Student: How does a binder grip a surface crowded with acidic side chains, which are costly to strip of water? My target is a copper chaperone from Leptospira wolffii, and the site spans a helix and neighbouring strands.

Target sequence: MYELILEGMTCSHCAKTVEKAVLSAEPSSKPSVDLDTQKVTVDNGDIEKISQAIEDSGYSVVSTRKL

Starting nanobody: EVQLQASGGGFVQPGGSLRLSCAASGYTDSILRVGWFRQAPGKEREFVSAISWSGSSYTYYADSVKGRFTISRDNSKNTVYLQMNSLRAEDTATYYCAPAKTVLGRWVPVSYDYWGQGTQVTVSS

Predicted complex (target, then binder):
């Protein structure tokens, strides 16, 4: 399980866009987006591919942490 | 927290080669990517290359260095290397390594607090 810290995710539509980007990169993952903390939690998947998809959607991935 | 130390600079003739090292210490588990940036006197800092630290290994290069520079990592030593070949006078700069991110497709350091002193590369006849 990974926690990704993002920048630029400021609205509820942003959270849905990020969720869809993660699922597009890793269809079997279960993303959970917390808009207030700018965090995305994923249960599995390749963190670099997930980060690429989030970045392609217009958001920055600052850091990651394995939970 | 995390510390990154750049080293390996020097003086070379045009066409020469150097290998830079970026040694990481501290809480490196939080790093997604490590990037190399450079700054020449009177110019803005620019992106050179980046490599994924976590996840699958991907490499990224500025157009100006593609085909000449190769970035790599040695996870057992927590170190990233930048092999610079076919060096040109315009490669002369202070080189820095830092955790890297993208903002709207542009590579920037996560924080300038990691920047350190850098390592000088001088390419001159």

Tutor: Carboxylates that lose water generally need hydrogen bonds or positive charges in return. The target's helix presents Glu48, Glu55 and Asp56, with Asp46 just before it, while Ser60 to Arg65 form a strand. All structures and outcomes here are computed, so better and worse reflect predictions rather than measured affinity. Numbering is sequential along each chain, and each variant is compared with the template, the best design so far.

Student: What does R33G/S52N do?

Tutor: It scores far below the starting design. The binder's Arg33, in CDR1, forms salt bridges with target Glu48 and Glu55, and its Ser52, in CDR2, rests against Glu48. The variant has no reliable placement. Losing the charge is a plausible cause, though the edits aren't separated.

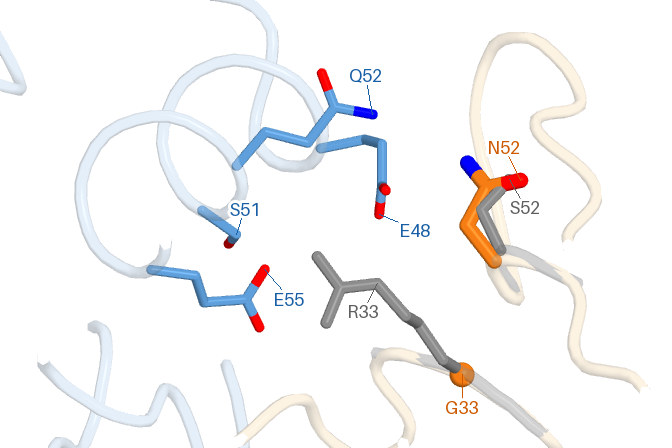
R33G/S52N overlaid on the template's pose near Glu48 and Glu55, with old side chains gray, new ones orange and target residues blue. In every panel, a dashed line is a polar contact in that particular model; the description keeps to bonds found in a majority of the models.

Student: And S30T/T102R?

Tutor: Predicted affinity is higher, so this becomes the template. Thr30 keeps a backbone hydrogen bond with target Thr64. In CDR3, Arg102 still bonds through its backbone to target Ser60, but lies against Glu55 where threonine hydrogen-bonded to it. Binder Ser52 gains a hydrogen bond to Glu48. Positive charge may suit this acidic helix, but neither edit earns sole credit.

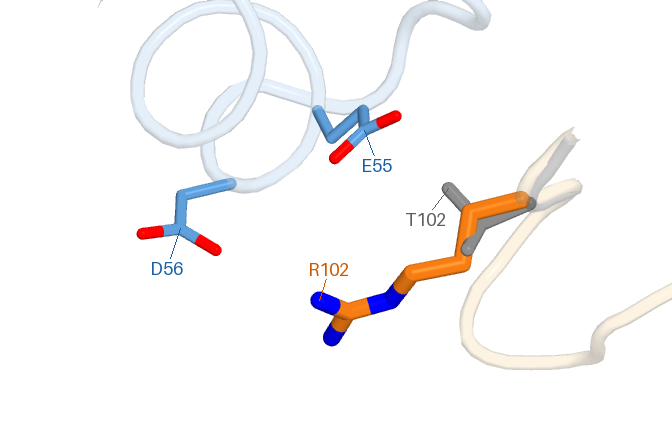
T102R beside target Glu55 and Asp56.

Student: What about R33Y/S56D/Y58R?

Tutor: It is predicted to be severely damaging, with no dependable pose. Tyrosine cannot replace Arg33's salt bridges. In CDR2, aspartate replaces a serine hydrogen-bonded to target Asp46, inviting repulsion, and the ring against target Glu48 and Gln52 disappears.

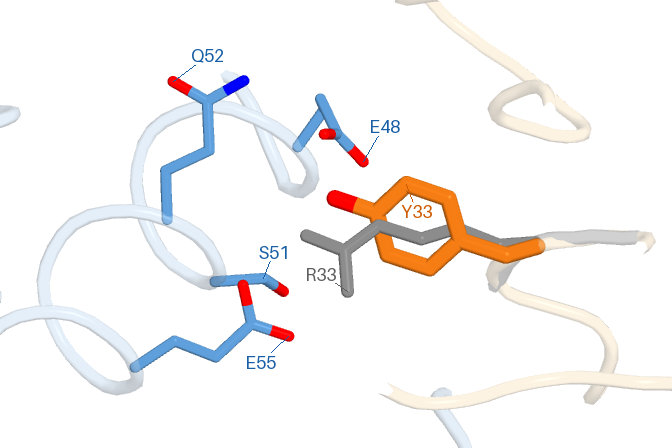
R33Y overlaid on the template's pose near target Glu48 and Glu55.

Student: How does D29E/R102G fare?

Tutor: It scores far below the template. Binder residue 29 only grazes target Thr64 either way. Gly102 loses the packing on Glu55 and the backbone bond to Ser60, which suggests that this loop needs the side chain's support.

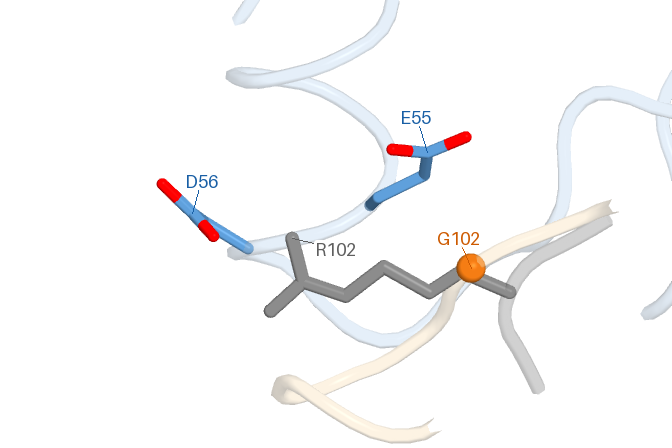
R102G beside target Glu55 and Asp56.

Student: And L32M/Y58V/K101R/R102N?

Tutor: Predicted affinity is much lower, and the binding mode is uncertain. In the template, binder Leu32 nestles against target Ser51, Val61 and Thr64, and Lys101 pairs with target Glu7. Both change along with the helix contacts at 58 and 102, so blame cannot be assigned.

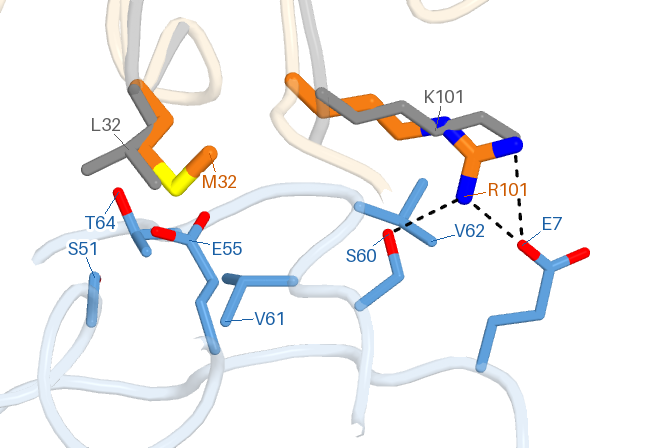
L32M and K101R with target residues including Glu7, Ser51 and Val61.

Student: What happens with T30H/R33D/S54L/R102T?

Tutor: The combination is predicted to be highly damaging, leaving no credible pose. It removes both arginines facing the target's helix and would put Asp33 beside two glutamates. Repulsion seems likely, though the larger residues at 30 and 54 may contribute.

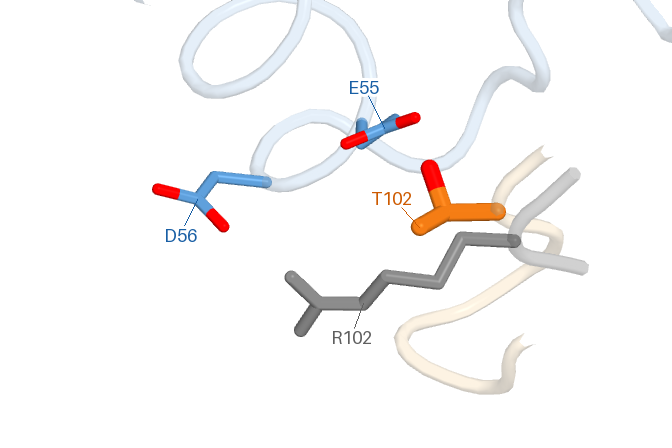
R102T overlaid on the template's pose near target Glu55 and Asp56.

Student: What of I31L/L32P, in CDR1?

Tutor: It scores below the template. Residue 31 stays peripheral, while Pro32 trades leucine's contacts for target Val62 and Ser63. Arg102 gains a salt bridge with target Asp56, but binder Ser52 loses its bond to Glu48. Proline may constrain the loop awkwardly.

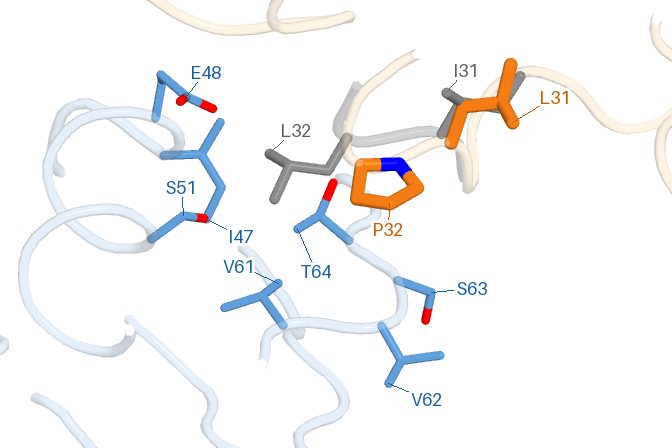
I31L/L32P near target Ser51 and Val61 to Thr64.

Student: And T30V/S54P/R102T?

Tutor: Predicted affinity is far lower. Val30 keeps the backbone bond, Pro54 meets target Ile47, and Thr102 hydrogen-bonds to Glu55 but no longer to Ser60. The pose shifts, and binder Ser52 and Ser56 lose their bonds to Glu48 and Asp46. New contacts from binder Tyr58 and Val110 apparently don't compensate.

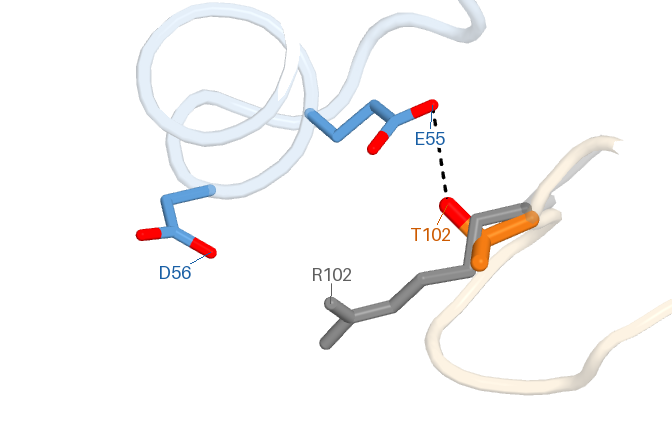
R102T beside target Glu55 and Asp56.

Student: How about S54V/Y58H, in CDR2?

Tutor: That pair is predicted to be damaging. Val54 hardly reaches the target, like the serine before it. His58 keeps contact with target Glu48 but loses Gln52, and binder Ser52's hydrogen bond goes too. The smaller ring may cover the helix less well.

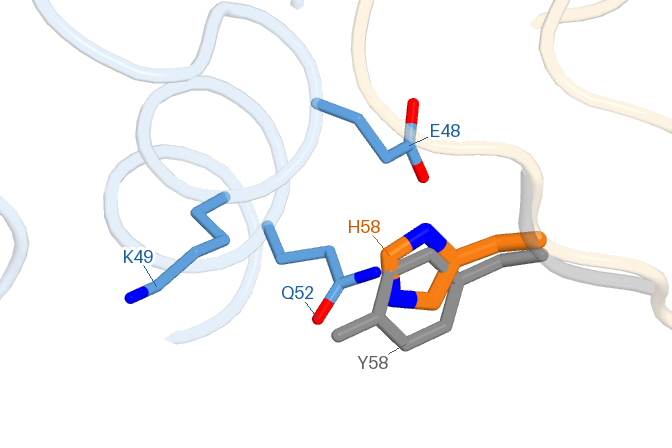
Y58H near target Glu48, Lys49 and Gln52.

Student: What does G55F/S56K give?

Tutor: A lower predicted affinity. Phe55 leans on target Asp46, but Lys56 gives up serine's bonds to it and finds no stable partner. Binder Ser54 and Tyr58 bond to Asp46 instead, while Leu32 and Tyr58 lose some packing. A nearby positive charge doesn't guarantee a salt bridge.

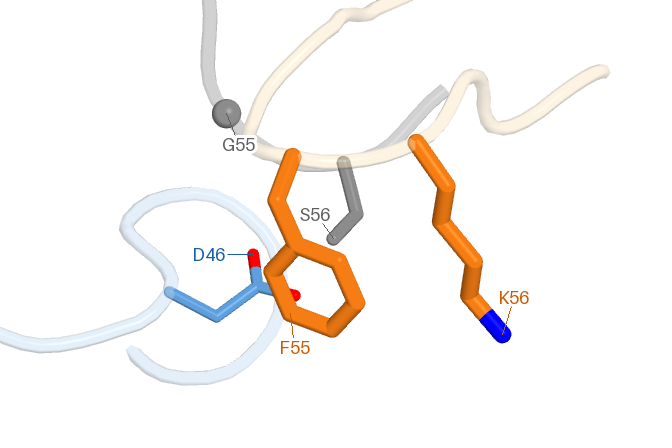
G55F/S56K near target Asp46, with the old binder overlaid on the new pose.

Student: And R33E/S54R/L104W?

Tutor: It scores far below the template and cannot be placed reliably. Residues 54 and 104 were marginal, the latter just brushing target Gly58. Reversing the charge that faces Glu48 and Glu55 is the likeliest problem, although the added bulk could matter.

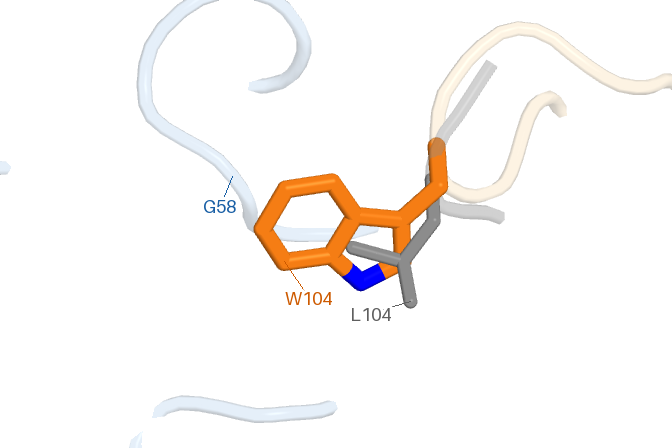
L104W overlaid on the template's pose near target Gly58.

Student: What about L32S/S52A/S54A?

Tutor: It is predicted to be advantageous, and all three edits enter the template. Ser32 exchanges leucine's contacts for target Ser63. Ala52 still rests on Glu48, without the hydrogen bond, and Ala54 remains marginal. Binder Ile31 gains a backbone bond to Thr64, Arg33 packs against Glu48, and Tyr58 reaches target Lys49. Smaller side chains perhaps let the loops settle better.

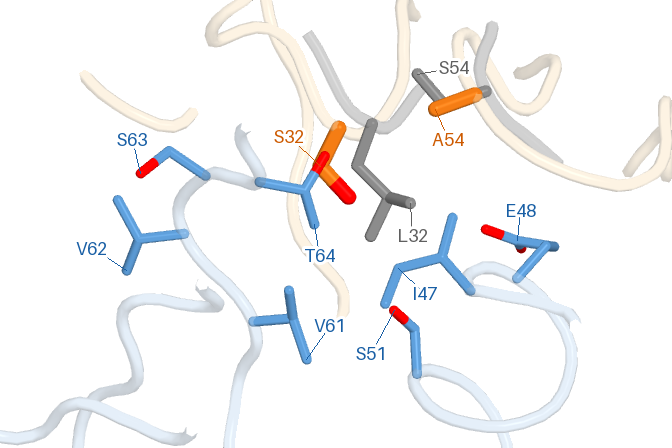
L32S and S54A near target Ile47, Glu48 and Val61 to Thr64.

Student: And S32R/G55L?

Tutor: Predicted affinity is much lower, with no trustworthy pose. Arginine replaces the serine against target Ser63, and leucine replaces a glycine at the rim. Crowding or lost backbone freedom could be responsible.

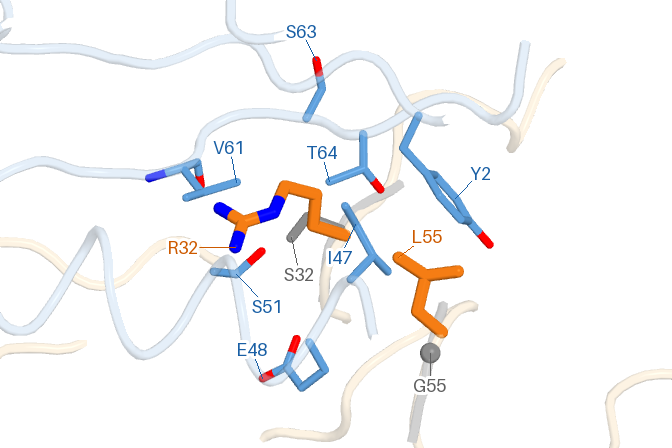
S32R/G55L overlaid on the template's pose near target Ile47, Ser51 and Ser63.

Student: How does D29W/S56R/S57A/Y112A fare?

Tutor: It scores above the template and replaces it. Trp29 lies against target Arg65, which aspartate only skimmed; aromatic rings often pair well with arginine. Binder Thr30 and Ser32 gain hydrogen bonds to Ser63 and Thr64 respectively, and Ala54 meets Thr64. Meanwhile Arg56 loses serine's bonds to Asp46, Ile31 loses its backbone bond, and Tyr58 leaves Lys49 and Gln52. Residues 57 and 112 make no lasting contact before or after. The gain may come from the strand side, but no edit is isolated.

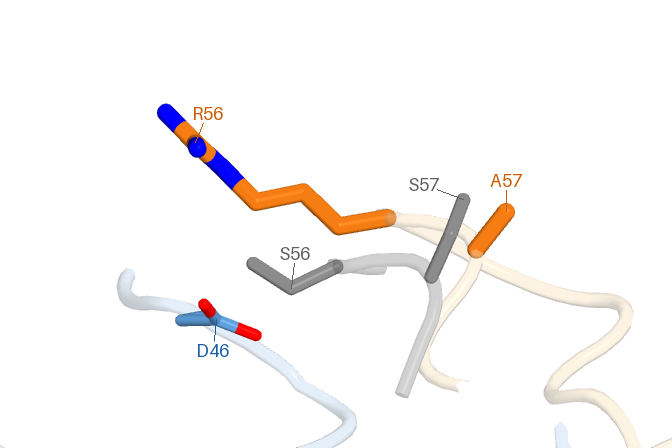
S56R and S57A near target Asp46.

Student: What happens with T30R/S32N/V103T?

Tutor: It is predicted to be strongly damaging. Arg30 keeps the backbone bond to target Thr64 but loses the one to Ser63, and brings its charge close to target Arg65. Asn32 touches Thr64 without serine's hydrogen bond. Thr103 gains a bond to Ser60, seemingly too little to offset these costs.

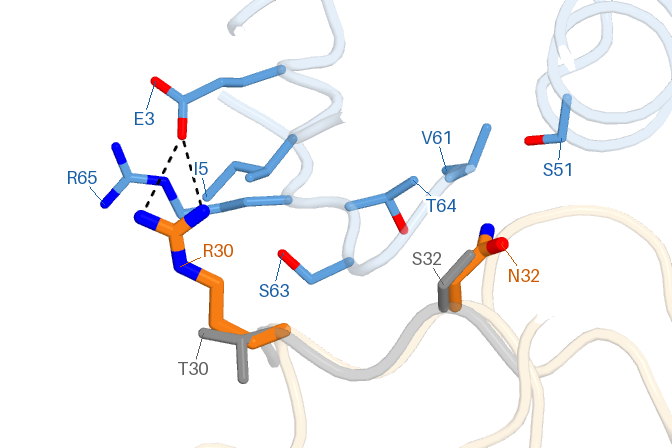
T30R and S32N near target Ser63, Thr64 and Arg65.

Student: And A52L/Y58I?

Tutor: It scores far below the template, and the pose is unresolved. Leucine may be too bulky where alanine meets target Glu48. Isoleucine lacks both the ring and the hydroxyl of Tyr58, which in this template covers Asp46 and Glu48 and hydrogen-bonds to Asp46.

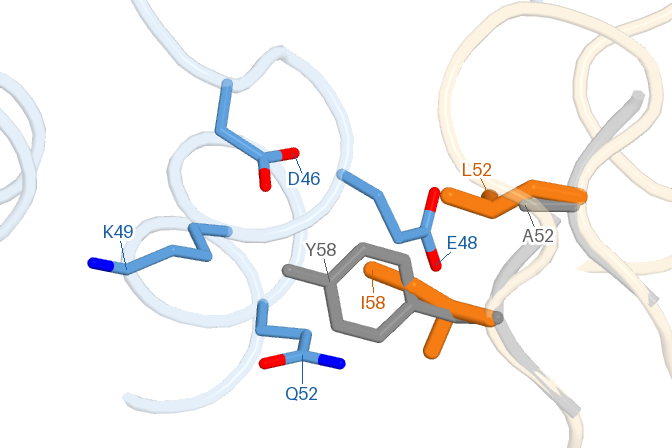
A52L/Y58I overlaid on the template's pose near target Asp46 and Glu48.

Student: What about W29R/G55S/R102P?

Tutor: Predicted affinity is far lower, and no convincing complex emerges. Arg29 would face target Arg65, while Ser55 alters a marginal contact. Proline has neither the charge for Arg102's salt bridge to Glu55, present in this template, nor a backbone NH, and it might disturb the bond to Ser60.

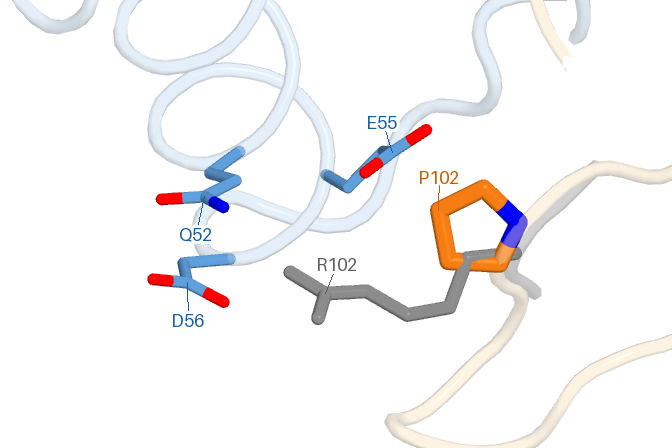
R102P overlaid on the template's pose near target Gln52, Glu55 and Asp56.

Student: Which design is best overall?

Tutor: The one carrying D29W/S30T/L32S/S52A/S54A/S56R/S57A/T102R/Y112A. It scores far above the start, and its interface is predicted with confidence.

Final sequence: EVQLQASGGGFVQPGGSLRLSCAASGYTWTISRVGWFRQAPGKEREFVSAIAWAGRAYTYYADSVKGRFTISRDNSKNTVYLQMNSLRAEDTATYYCAPAKRVLGRWVPVSADYWGQGTQVTVSS

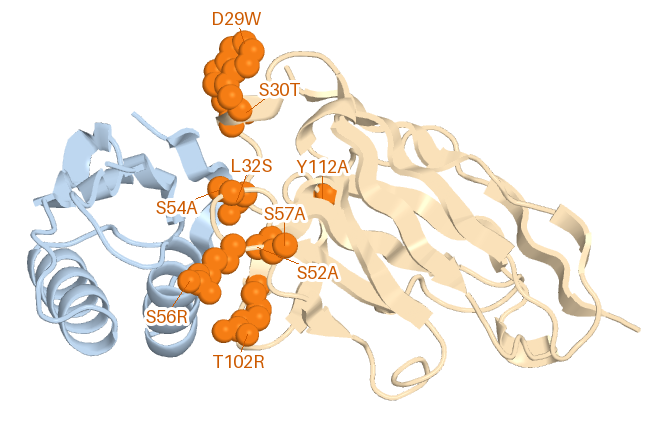
The final complex, with the target pale blue, the binder pale orange and side chains that differ from the start as orange spheres.

Student: So what does this target want from a binder?

Tutor: The predictions favor positive charges that reach its glutamates: Arg33 with Glu48 and Glu55, Arg102 with Glu55, and Lys101 with Glu7. Binder Tyr58 and framework Tyr60 add hydrogen bonds, the first to Asp46 and the second to Glu48 and Gln52. Along the target's strand, the favored design has Trp29 against Arg65, Thr30 and Ser32 bonding to the Ser63 and Thr64 stretch, and Val110 against Val62. Small side chains appear to suit binder positions 32, 52 and 54.

The predictions argue against replacing Arg33, Tyr58 or Arg102, putting acids opposite the helix or positive charges beside target Arg65, and adding prolines to these loops. Because the edits always come in groups, each preference remains an inference.